# Tuning a helical minibinder against beta-soluble NSF attachment protein

The target is beta-soluble NSF attachment protein: MDNSGKEKEAIQLMADADKKVKTSGSFLGGMFGGPHKVEEACEMYCRAANMFKMAKNWNAAGNAFCQAARIHMQLQNKHDSATSFIDAGNAFKKADPSEAIKCLNAAVDIYTDMVRQTCVCVSTRHACGCTCV

The starting design is a 69-residue minibinder: MEELKRKARRMIREGERIRRRSGTDALRELRRDVRRALARVDDNPEHIIELLEAMIELGKMPLRVLRAM

Structure prediction before any mutation:
Amino acid sequence: MDNSGKEKEAIQLMADADKKVKTSGSFLGGMFGGPHKVEEACEMYCRAANMFKMAKNWNAAGNAFCQAARIHMQLQNKHDSATSFIDAGNAFKKADPSEAIKCLNAAVDIYTDMVRQTCVCVSTRHACGCTCV
Amino acid sequence: MEELKRKARRMIREGERIRRRSGTDALRELRRDVRRALARVDDNPEHIIELLEAMIELGKMPLRVLRAM
Repeated sequence: MDNSGKEKEAIQLMADADKKVKTSGSFLGGMFGGPHKVEEACEMYCRAANMFKMAKNWNAAGNAFCQAARIHMQLQNKHDSATSFIDAGNAFKKADPSEAIKCLNAAVDIYTDMVRQTCVCVSTRHACGCTCV
Repeated sequence: MEELKRKARRMIREGERIRRRSGTDALRELRRDVRRALARVDDNPEHIIELLEAMIELGKMPLRVLRAM
């Protein structure tokens, strides 16, 4: 059973995803003409994270999930970002509890922020363009 | 550590307010879990993680309840 082959594939996938993000980096002021590449990079990070999990490289899996979480936040998908941070925390729990604590705390902060925003939208009853996703 | 404890207590209070409005029994259980983990929390990373996991589950439920209203 050779887990190092899967680990090498995951490392390459991470590098390819990094390249896609850098290629779209000319859009730092906004998402012009490149959101497809950023979404693809996010999927590649998630695939790499799962491959690292299968290879039992928990630190690498956690790092990959954190990258996915950052991209989700960049795309304003807060729920998906929180889910990715939770996945990162679950991976880090097996190798580096200090990193797990950081990731789980980030997920808590995201959910707390979403609850506050949702309560404001319901309370005002002026549903004028308020989106809580 | 004290910031985490303050955050946990705030989430417990908000969860109680939502439970009273909605009657969702799951919020009672989730609040109890956070309260239990908060009482045990110290410098042990496992205890901190247990508290954070309970807080996450409690944080998810209010969103589901508020959207259903």

The site is a helical, largely hydrophobic strip, with binder helix 3 lying along it. Binder Ile48, Ile49 and Leu52 gather around target Ile101, Ile56 sits among target Ile86, Leu104, Ala107, Val108 and Tyr111, and Leu63 and Leu66 cover the stretch from Tyr111 to Cys119. Salt bridges join binder Glu53 to target Lys93, and Lys7 on binder helix 1 to target Asp109. Throughout, residues numbered up to 69 are the binder's, and those from 86 upward are the target's.

All structures here are models, and every effect on binding is a computed estimate that no experiment has checked. Each step is applied to the incumbent, the best design so far.

## Helix 3 between target Lys93 and Val115

Step 1, E14D/R21M/K60Q/P62M, gives a large predicted gain and becomes the incumbent. Gln60 rests against Tyr111 as the lysine did, but adds a hydrogen bond, and Met62 takes over the proline's contact with Val115. Met21 grazes Val122, while Asp14 has no steady partner. Further along, Leu63 reaches Thr118, Leu66 reaches Val115, and the Met69 backbone hydrogen-bonds to Arg125. Proline disrupts helices, so removing it may let this end settle onto the target, though no substitution is tested alone.

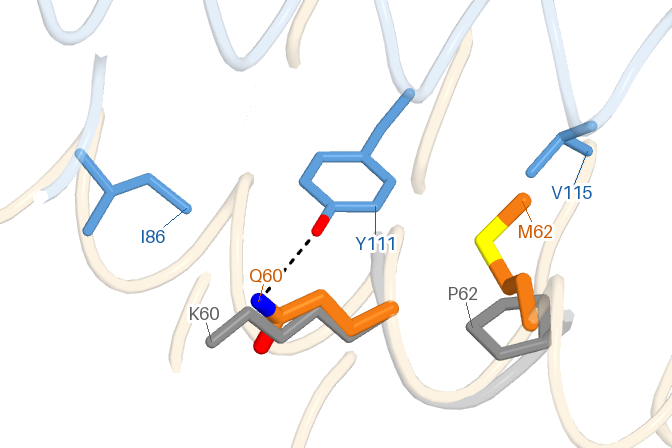
K60Q and P62M beside target Ile86, Tyr111 and Val115, with old side chains in gray, new ones in orange and target residues in blue. Each close-up shows one of several predicted models, with close polar atoms joined by dashes; only those that persist from model to model count as bonds in the text.

Step 2 tries R10N/E53R/Q60E/M69K, and predicted binding is weaker. Arg53 finds a hydrogen bond to Asn90, but replaces the salt bridge with a positive charge next to Lys93, a likely source of repulsion. The hydrogen bonds from position 60 to Tyr111 and from the position 69 backbone to Arg125 also disappear.

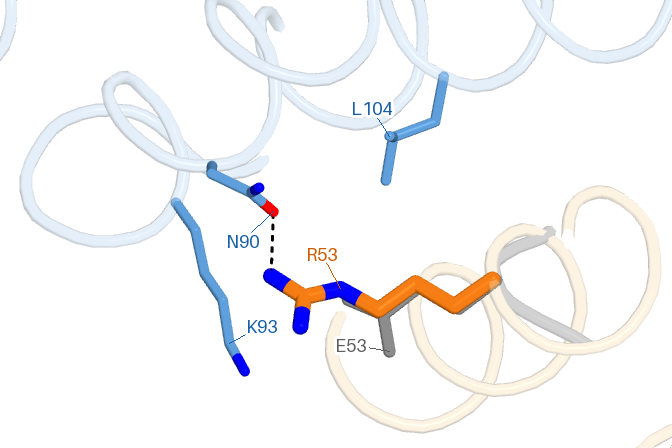
E53R with target Asn90, Lys93 and Leu104.

Step 3, K7Y/R17T/M21W/I49L, ranks lower. Tyr7 lies against Val108 and Thr112 and hydrogen-bonds to Asp109, giving up the salt bridge and a bond to Asn105. Trp21 and Thr17 add contact around Cys130. Leu49 picks up Ala100 but leaves Pro97 and Leu104, so a poorer fit there may outweigh the extra contact on helix 1.

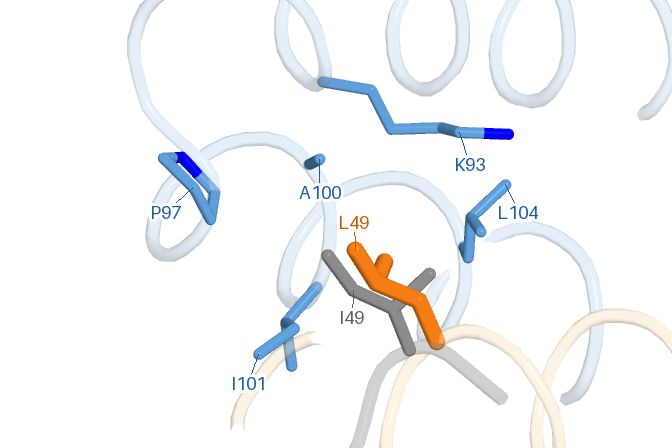
I49L among target Lys93, Pro97, Ala100, Ile101 and Leu104.

With E3R/M21A/Q60K/L63V in step 4, predicted affinity is about unchanged, and the incumbent stays. Lys60 loses the hydrogen bond to Tyr111, Ala21 no longer reaches Val122, and Val63 holds Met114 and Val115 while letting go of Tyr111 and Thr118. This suggests that neither Gln60 nor Met21 is essential to the earlier gain.

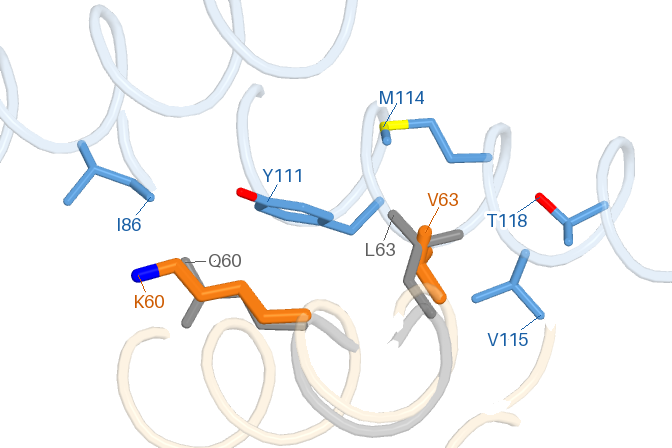
L63V and Q60K near target Tyr111, Met114, Val115 and Thr118.

## The hydrophobic patch around target Leu104

Step 5 introduces R10E/R17T/P45E/I56F, and predicted affinity falls. Glu45 sits closer to Pro97 and Ile101 than the proline did and hydrogen-bonds to Ser98. Phe56 trades Leu104 and Val108 for Tyr111, and the bonds from Gln60 to Tyr111 and Met69 to Arg125 are lost. The ring may be too bulky for the space isoleucine fills.

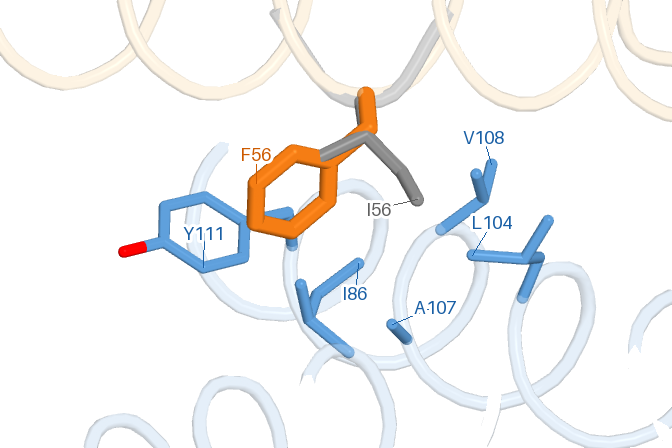
I56F among target Ile86, Leu104, Ala107, Val108 and Tyr111.

Step 6, R10N/I49K/E53L/L66A, is a predicted loss. Lys49 gives up Pro97 and Ile101, Leu53 exchanges the Lys93 salt bridge for contact with Leu104, and Ala66 keeps Thr118 but not Val115 or Cys119. Hydrophobic coverage thins at both ends of helix 3 just as a charge pair goes, so the cost could be shared.

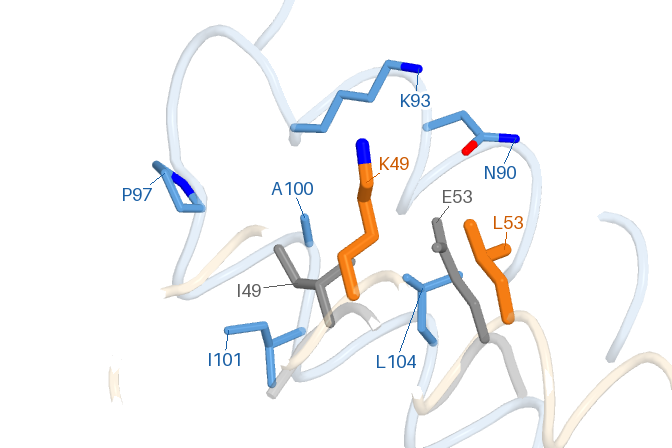
I49K and E53L near target Lys93, Pro97, Ile101 and Leu104.

In step 7, I48N/I56L/M62L/L63Y ranks about level with the incumbent and is not carried forward. Leu56 preserves the contacts with Ile86, Leu104, Ala107 and Val108, which suggests that another branched aliphatic chain suits this patch. Asn48 still meets Ile101 and Leu62 still meets Val115. Tyr63 loses Val115 and Thr118, and Gln60 its hydrogen bond, without an evident net cost.

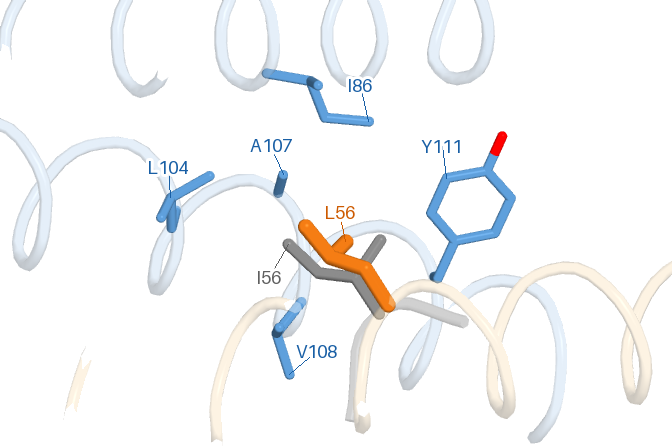
I56L with target Ile86, Leu104, Ala107, Val108 and Tyr111.

## The rim and the target's C-terminal tail

Step 8, R10A/E57R/Q60K/R67N, leaves predicted binding much the same, so the incumbent holds. Positions 10 and 57 have no steady target partner before or after, which may explain why even a charge reversal is tolerated. Asn67 only brushes Thr118, and Lys60 again lies against Tyr111 without the hydrogen bond.

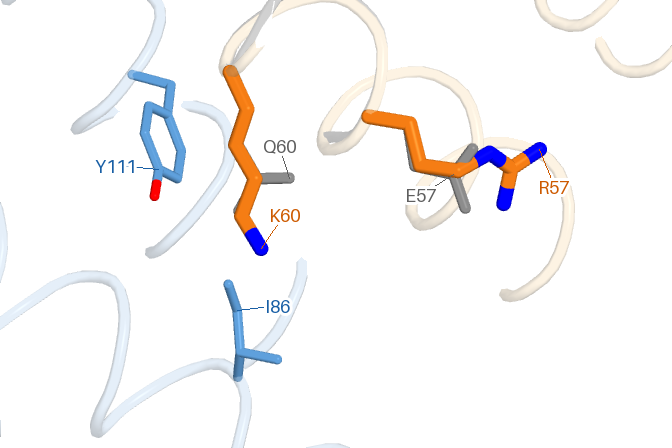
Q60K and E57R with target Ile86 and Tyr111.

For step 9, E3A/R10A/R17A/M62Q brings no clear predicted gain or loss and is set aside. Ala10 and Ala17 skim the tail at Val133 and Thr131, and Met21 settles against Val122. Gln62 contacts Val115 as methionine and leucine do, consistent with the idea that being rid of proline matters more than which of these replaces it.

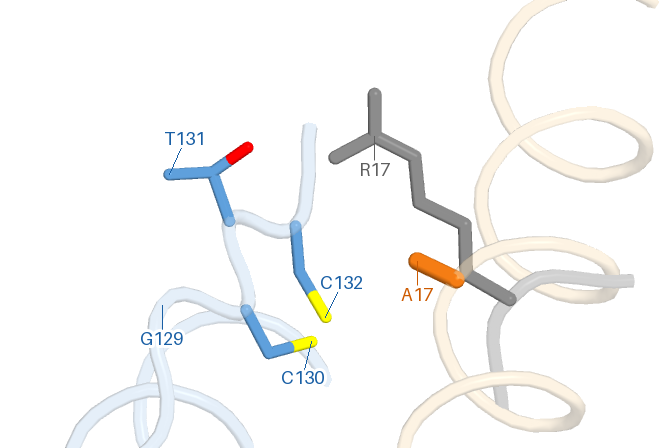
R17A beside target Gly129, Cys130, Thr131 and Cys132.

Step 10 makes R17A/P45A/H47R/R67N, and the ranking hardly moves, leaving the incumbent in place. Ala17 drops a faint contact with Cys132, Ala45 grazes Pro97 and Ile101 as proline did, and Arg47 finds no partner. Leu63 loses Tyr111, but the substituted side chains had little contact to give up.

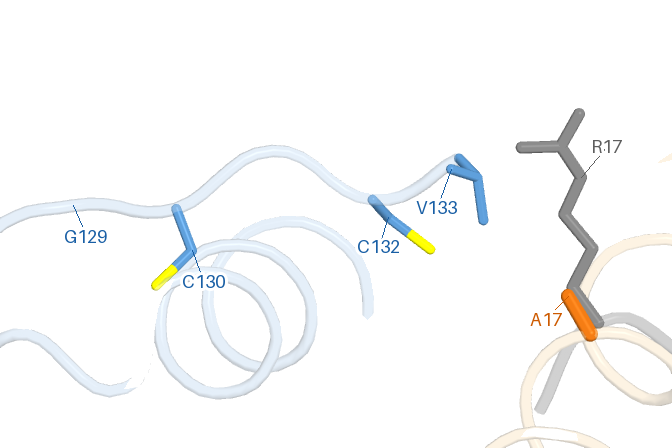
R17A with target Gly129, Cys130, Cys132 and Val133.

## The central strip and its flanking charges

Step 11, K7Y/R10T/I48V/L52K, roughly ties with the incumbent and is not kept. Lys52 leaves Ile101 but stays against Leu104 and hydrogen-bonds to Asn105, as a long chain with a polar tip can. Val48 retains Ile101. Tyr7 replaces the lysine's interactions with hydrogen bonds to Asp109 and Thr112 and contact with Val108. Its tolerance here makes K7Y a less likely sole cause of the loss in step 3.

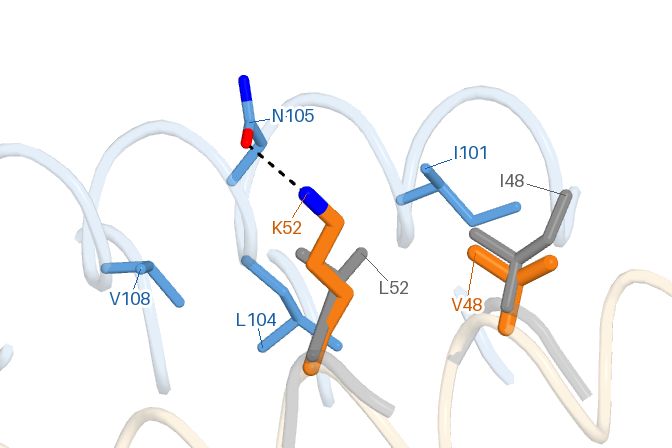
L52K and I48V against target Ile101, Leu104, Asn105 and Val108.

The step 12 variant, R10I/I49V/E53K/L63A, is predicted to bind more weakly. Like arginine before it, Lys53 hydrogen-bonds to Asn90 while bringing a like charge near Lys93. Val49 loses Pro97 and Ile101, and Ala63 keeps only glancing contact with Tyr111, Met114 and Val115. Both repulsion and reduced packing are plausible causes.

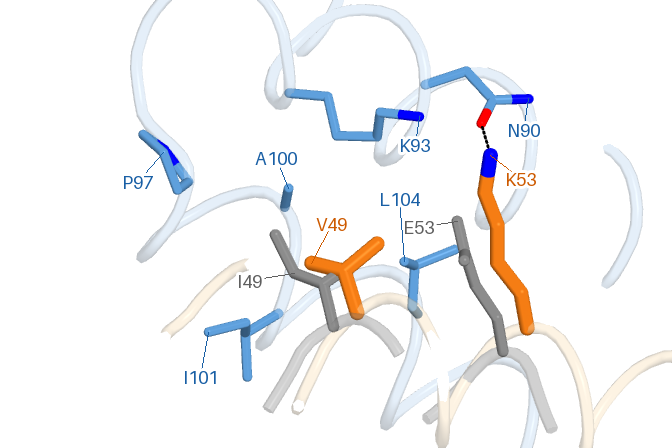
I49V and E53K near target Asn90, Lys93, Pro97, Ile101 and Leu104.

Step 13 brings R10Q/I56M/L66H/M69R, and predicted affinity falls sharply. Met56 holds Ile86 and Leu104 but misses Ala107 and Val108. The more polar His66 keeps Thr118 and reaches Cys132 at the expense of Val115 and Cys119, while Arg69 loses the backbone bond to Arg125. Disturbing the middle and end of helix 3 together may account for the size of the drop.

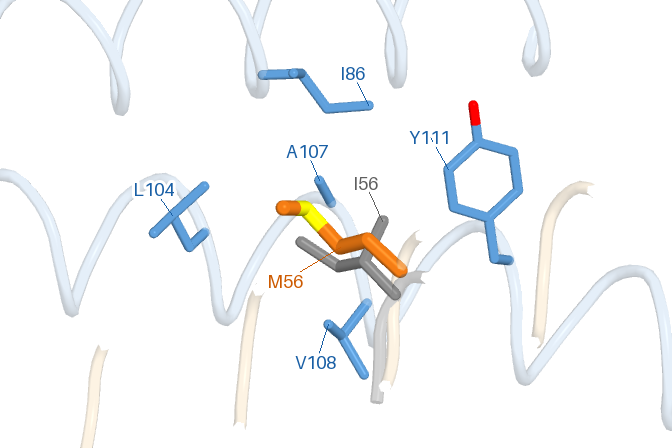
I56M among target Ile86, Leu104, Ala107, Val108 and Tyr111.

Step 14, L52M/I56M/L63I/L66M, ranks lower, although every replacement is hydrophobic. Met52 adds Val108 and Met66 keeps the leucine's partners, but Met56 swaps Leu104 for Tyr111, and Ile63 loses Tyr111 and Thr118. The hydrogen bonds from Lys7 to Asn105 and Met69 to Arg125 also go. Side-chain shape seems to matter here as well as hydrophobicity.

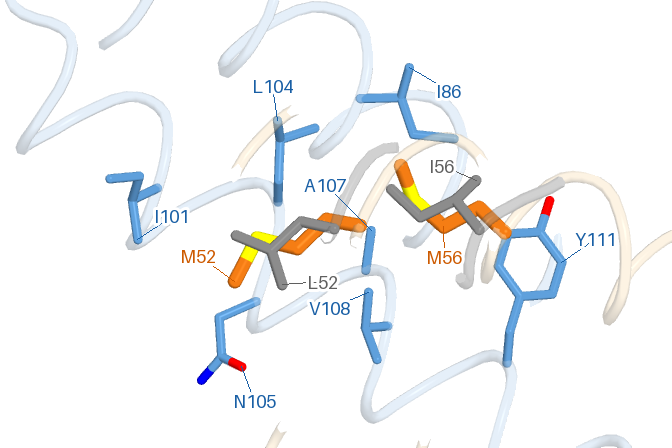
I56M and L52M with target Ile86, Ile101, Leu104, Asn105, Val108 and Tyr111.

With L4A/I18R/I56K/R67F in step 15, predicted binding is far weaker. The binder adopts a different pose, in which none of the substituted residues holds a steady target contact. Leu4, Ile18 and Arg67 had made only light contact, whereas Ile56 occupied the hydrophobic patch. The cost of burying a lysine there is a likely explanation, though the helix 1 changes could also affect the binder's own fold.

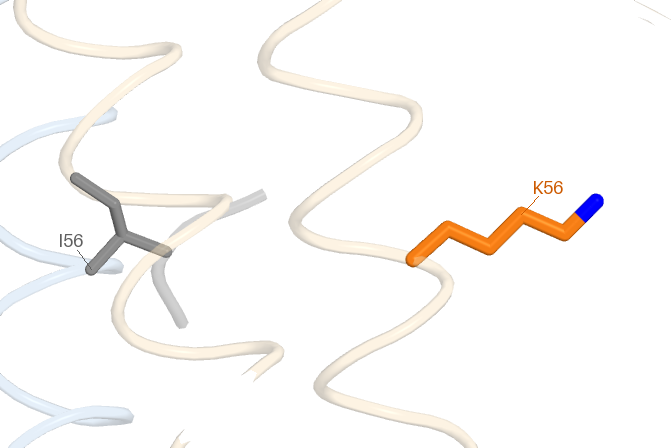
I56K with the old binder laid onto the new pose, where no target residue is close enough to be drawn.

Step 16, K7S/R10E/I18H/L52F, produces a large predicted loss. Ser7 reaches neither Asn105 nor Asp109, and Met69 loses its bond to Arg125. New contacts do not compensate: Glu10 pairs with Arg116, His18 meets Cys119, and Phe52 adds Val108. Unlike tyrosine, serine offers nothing in place of the Lys7 interactions, which may be part of the reason, but the rings at 18 and 52 cannot be ruled out.

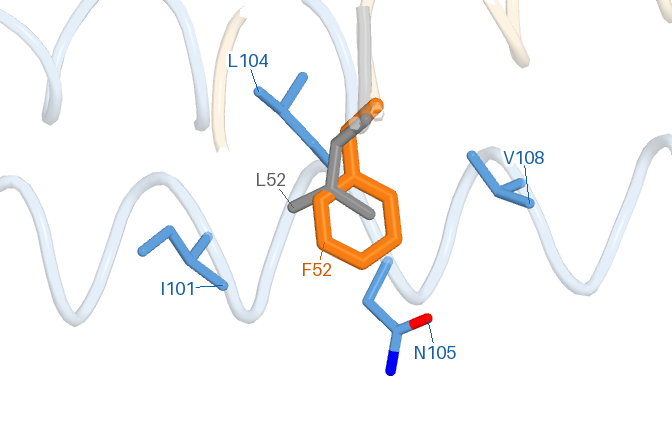
L52F beside target Ile101, Leu104, Asn105 and Val108.

## The start of helix 3, facing target Pro97

The step 17 variant, M1S/R10A/P45E/I48Q, is predicted to bind more tightly and becomes the incumbent. Glu45 turns the proline's light touch on Pro97 and Ile101 into firm contact and hydrogen-bonds to Ser98. Gln48 keeps Ile101, and Ser1 stays off the target. Ala10 grazes Arg116, Asp14 now forms a salt bridge with that arginine, and Met21 closes onto Val122, while Ile49 loses Leu104 and Leu63 loses Thr118.

Removing Arg10 may help Asp14 pair with Arg116, but R10A brings no such bridge in steps 8 and 9. Glu45 makes the same contacts in step 5, where the accompanying substitutions may mask a benefit. The credit therefore goes to the combination.

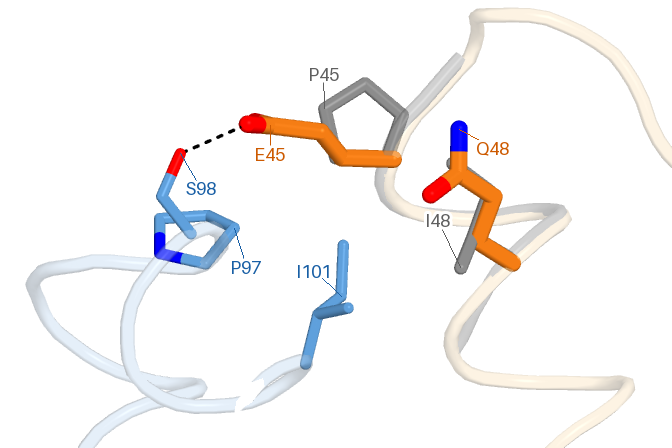
P45E and I48Q with target Pro97, Ser98 and Ile101.

## What this target wants from a binder

The best design overall carries E14D/R21M/K60Q/P62M from step 1 and M1S/R10A/P45E/I48Q from step 17. It ranks far higher than the start, and its interface is predicted with confidence.

Its sequence is: SEELKRKARAMIRDGERIRRMSGTDALRELRRDVRRALARVDDNEEHQIELLEAMIELGQMMLRVLRAM

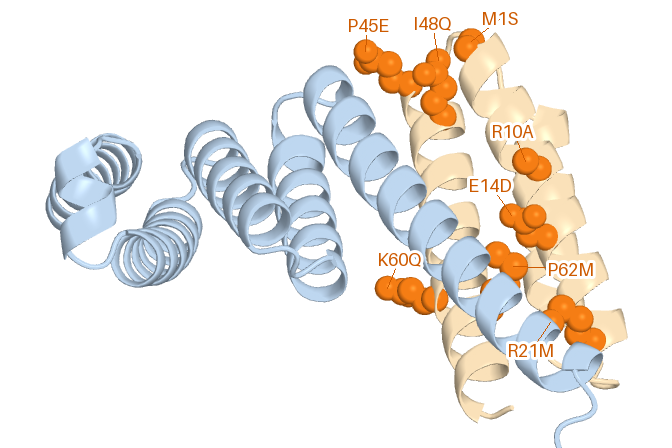
The whole final complex, with the target in pale blue, the binder in pale orange and side chains that differ from the start as orange spheres.

The predictions favor a helix that lays branched aliphatic side chains along the target's hydrophobic strip. Binder position 56 suits isoleucine or leucine, while variants with phenylalanine, methionine or lysine there all rank lower. So does every variant that replaces Ile49 or Leu66. Leucine serves well at 52 and 63, although both positions tolerate some change. Because substitutions always come in groups, these preferences are inferred from recurring patterns.

Around that core, the models favor complementary polar partners: Glu53 for target Lys93, Lys7 for Asn105 and Asp109, and, in the best design, Asp14 for Arg116 and Glu45 for Ser98. Positions 48, 60 and 62 accept more than one kind of side chain, and 3, 47 and 57 appear to matter little. The predictions argue against proline at 62, a positive charge at 53, a side chain at 7 too short to reach its partners, and a charge or bulky ring at 56.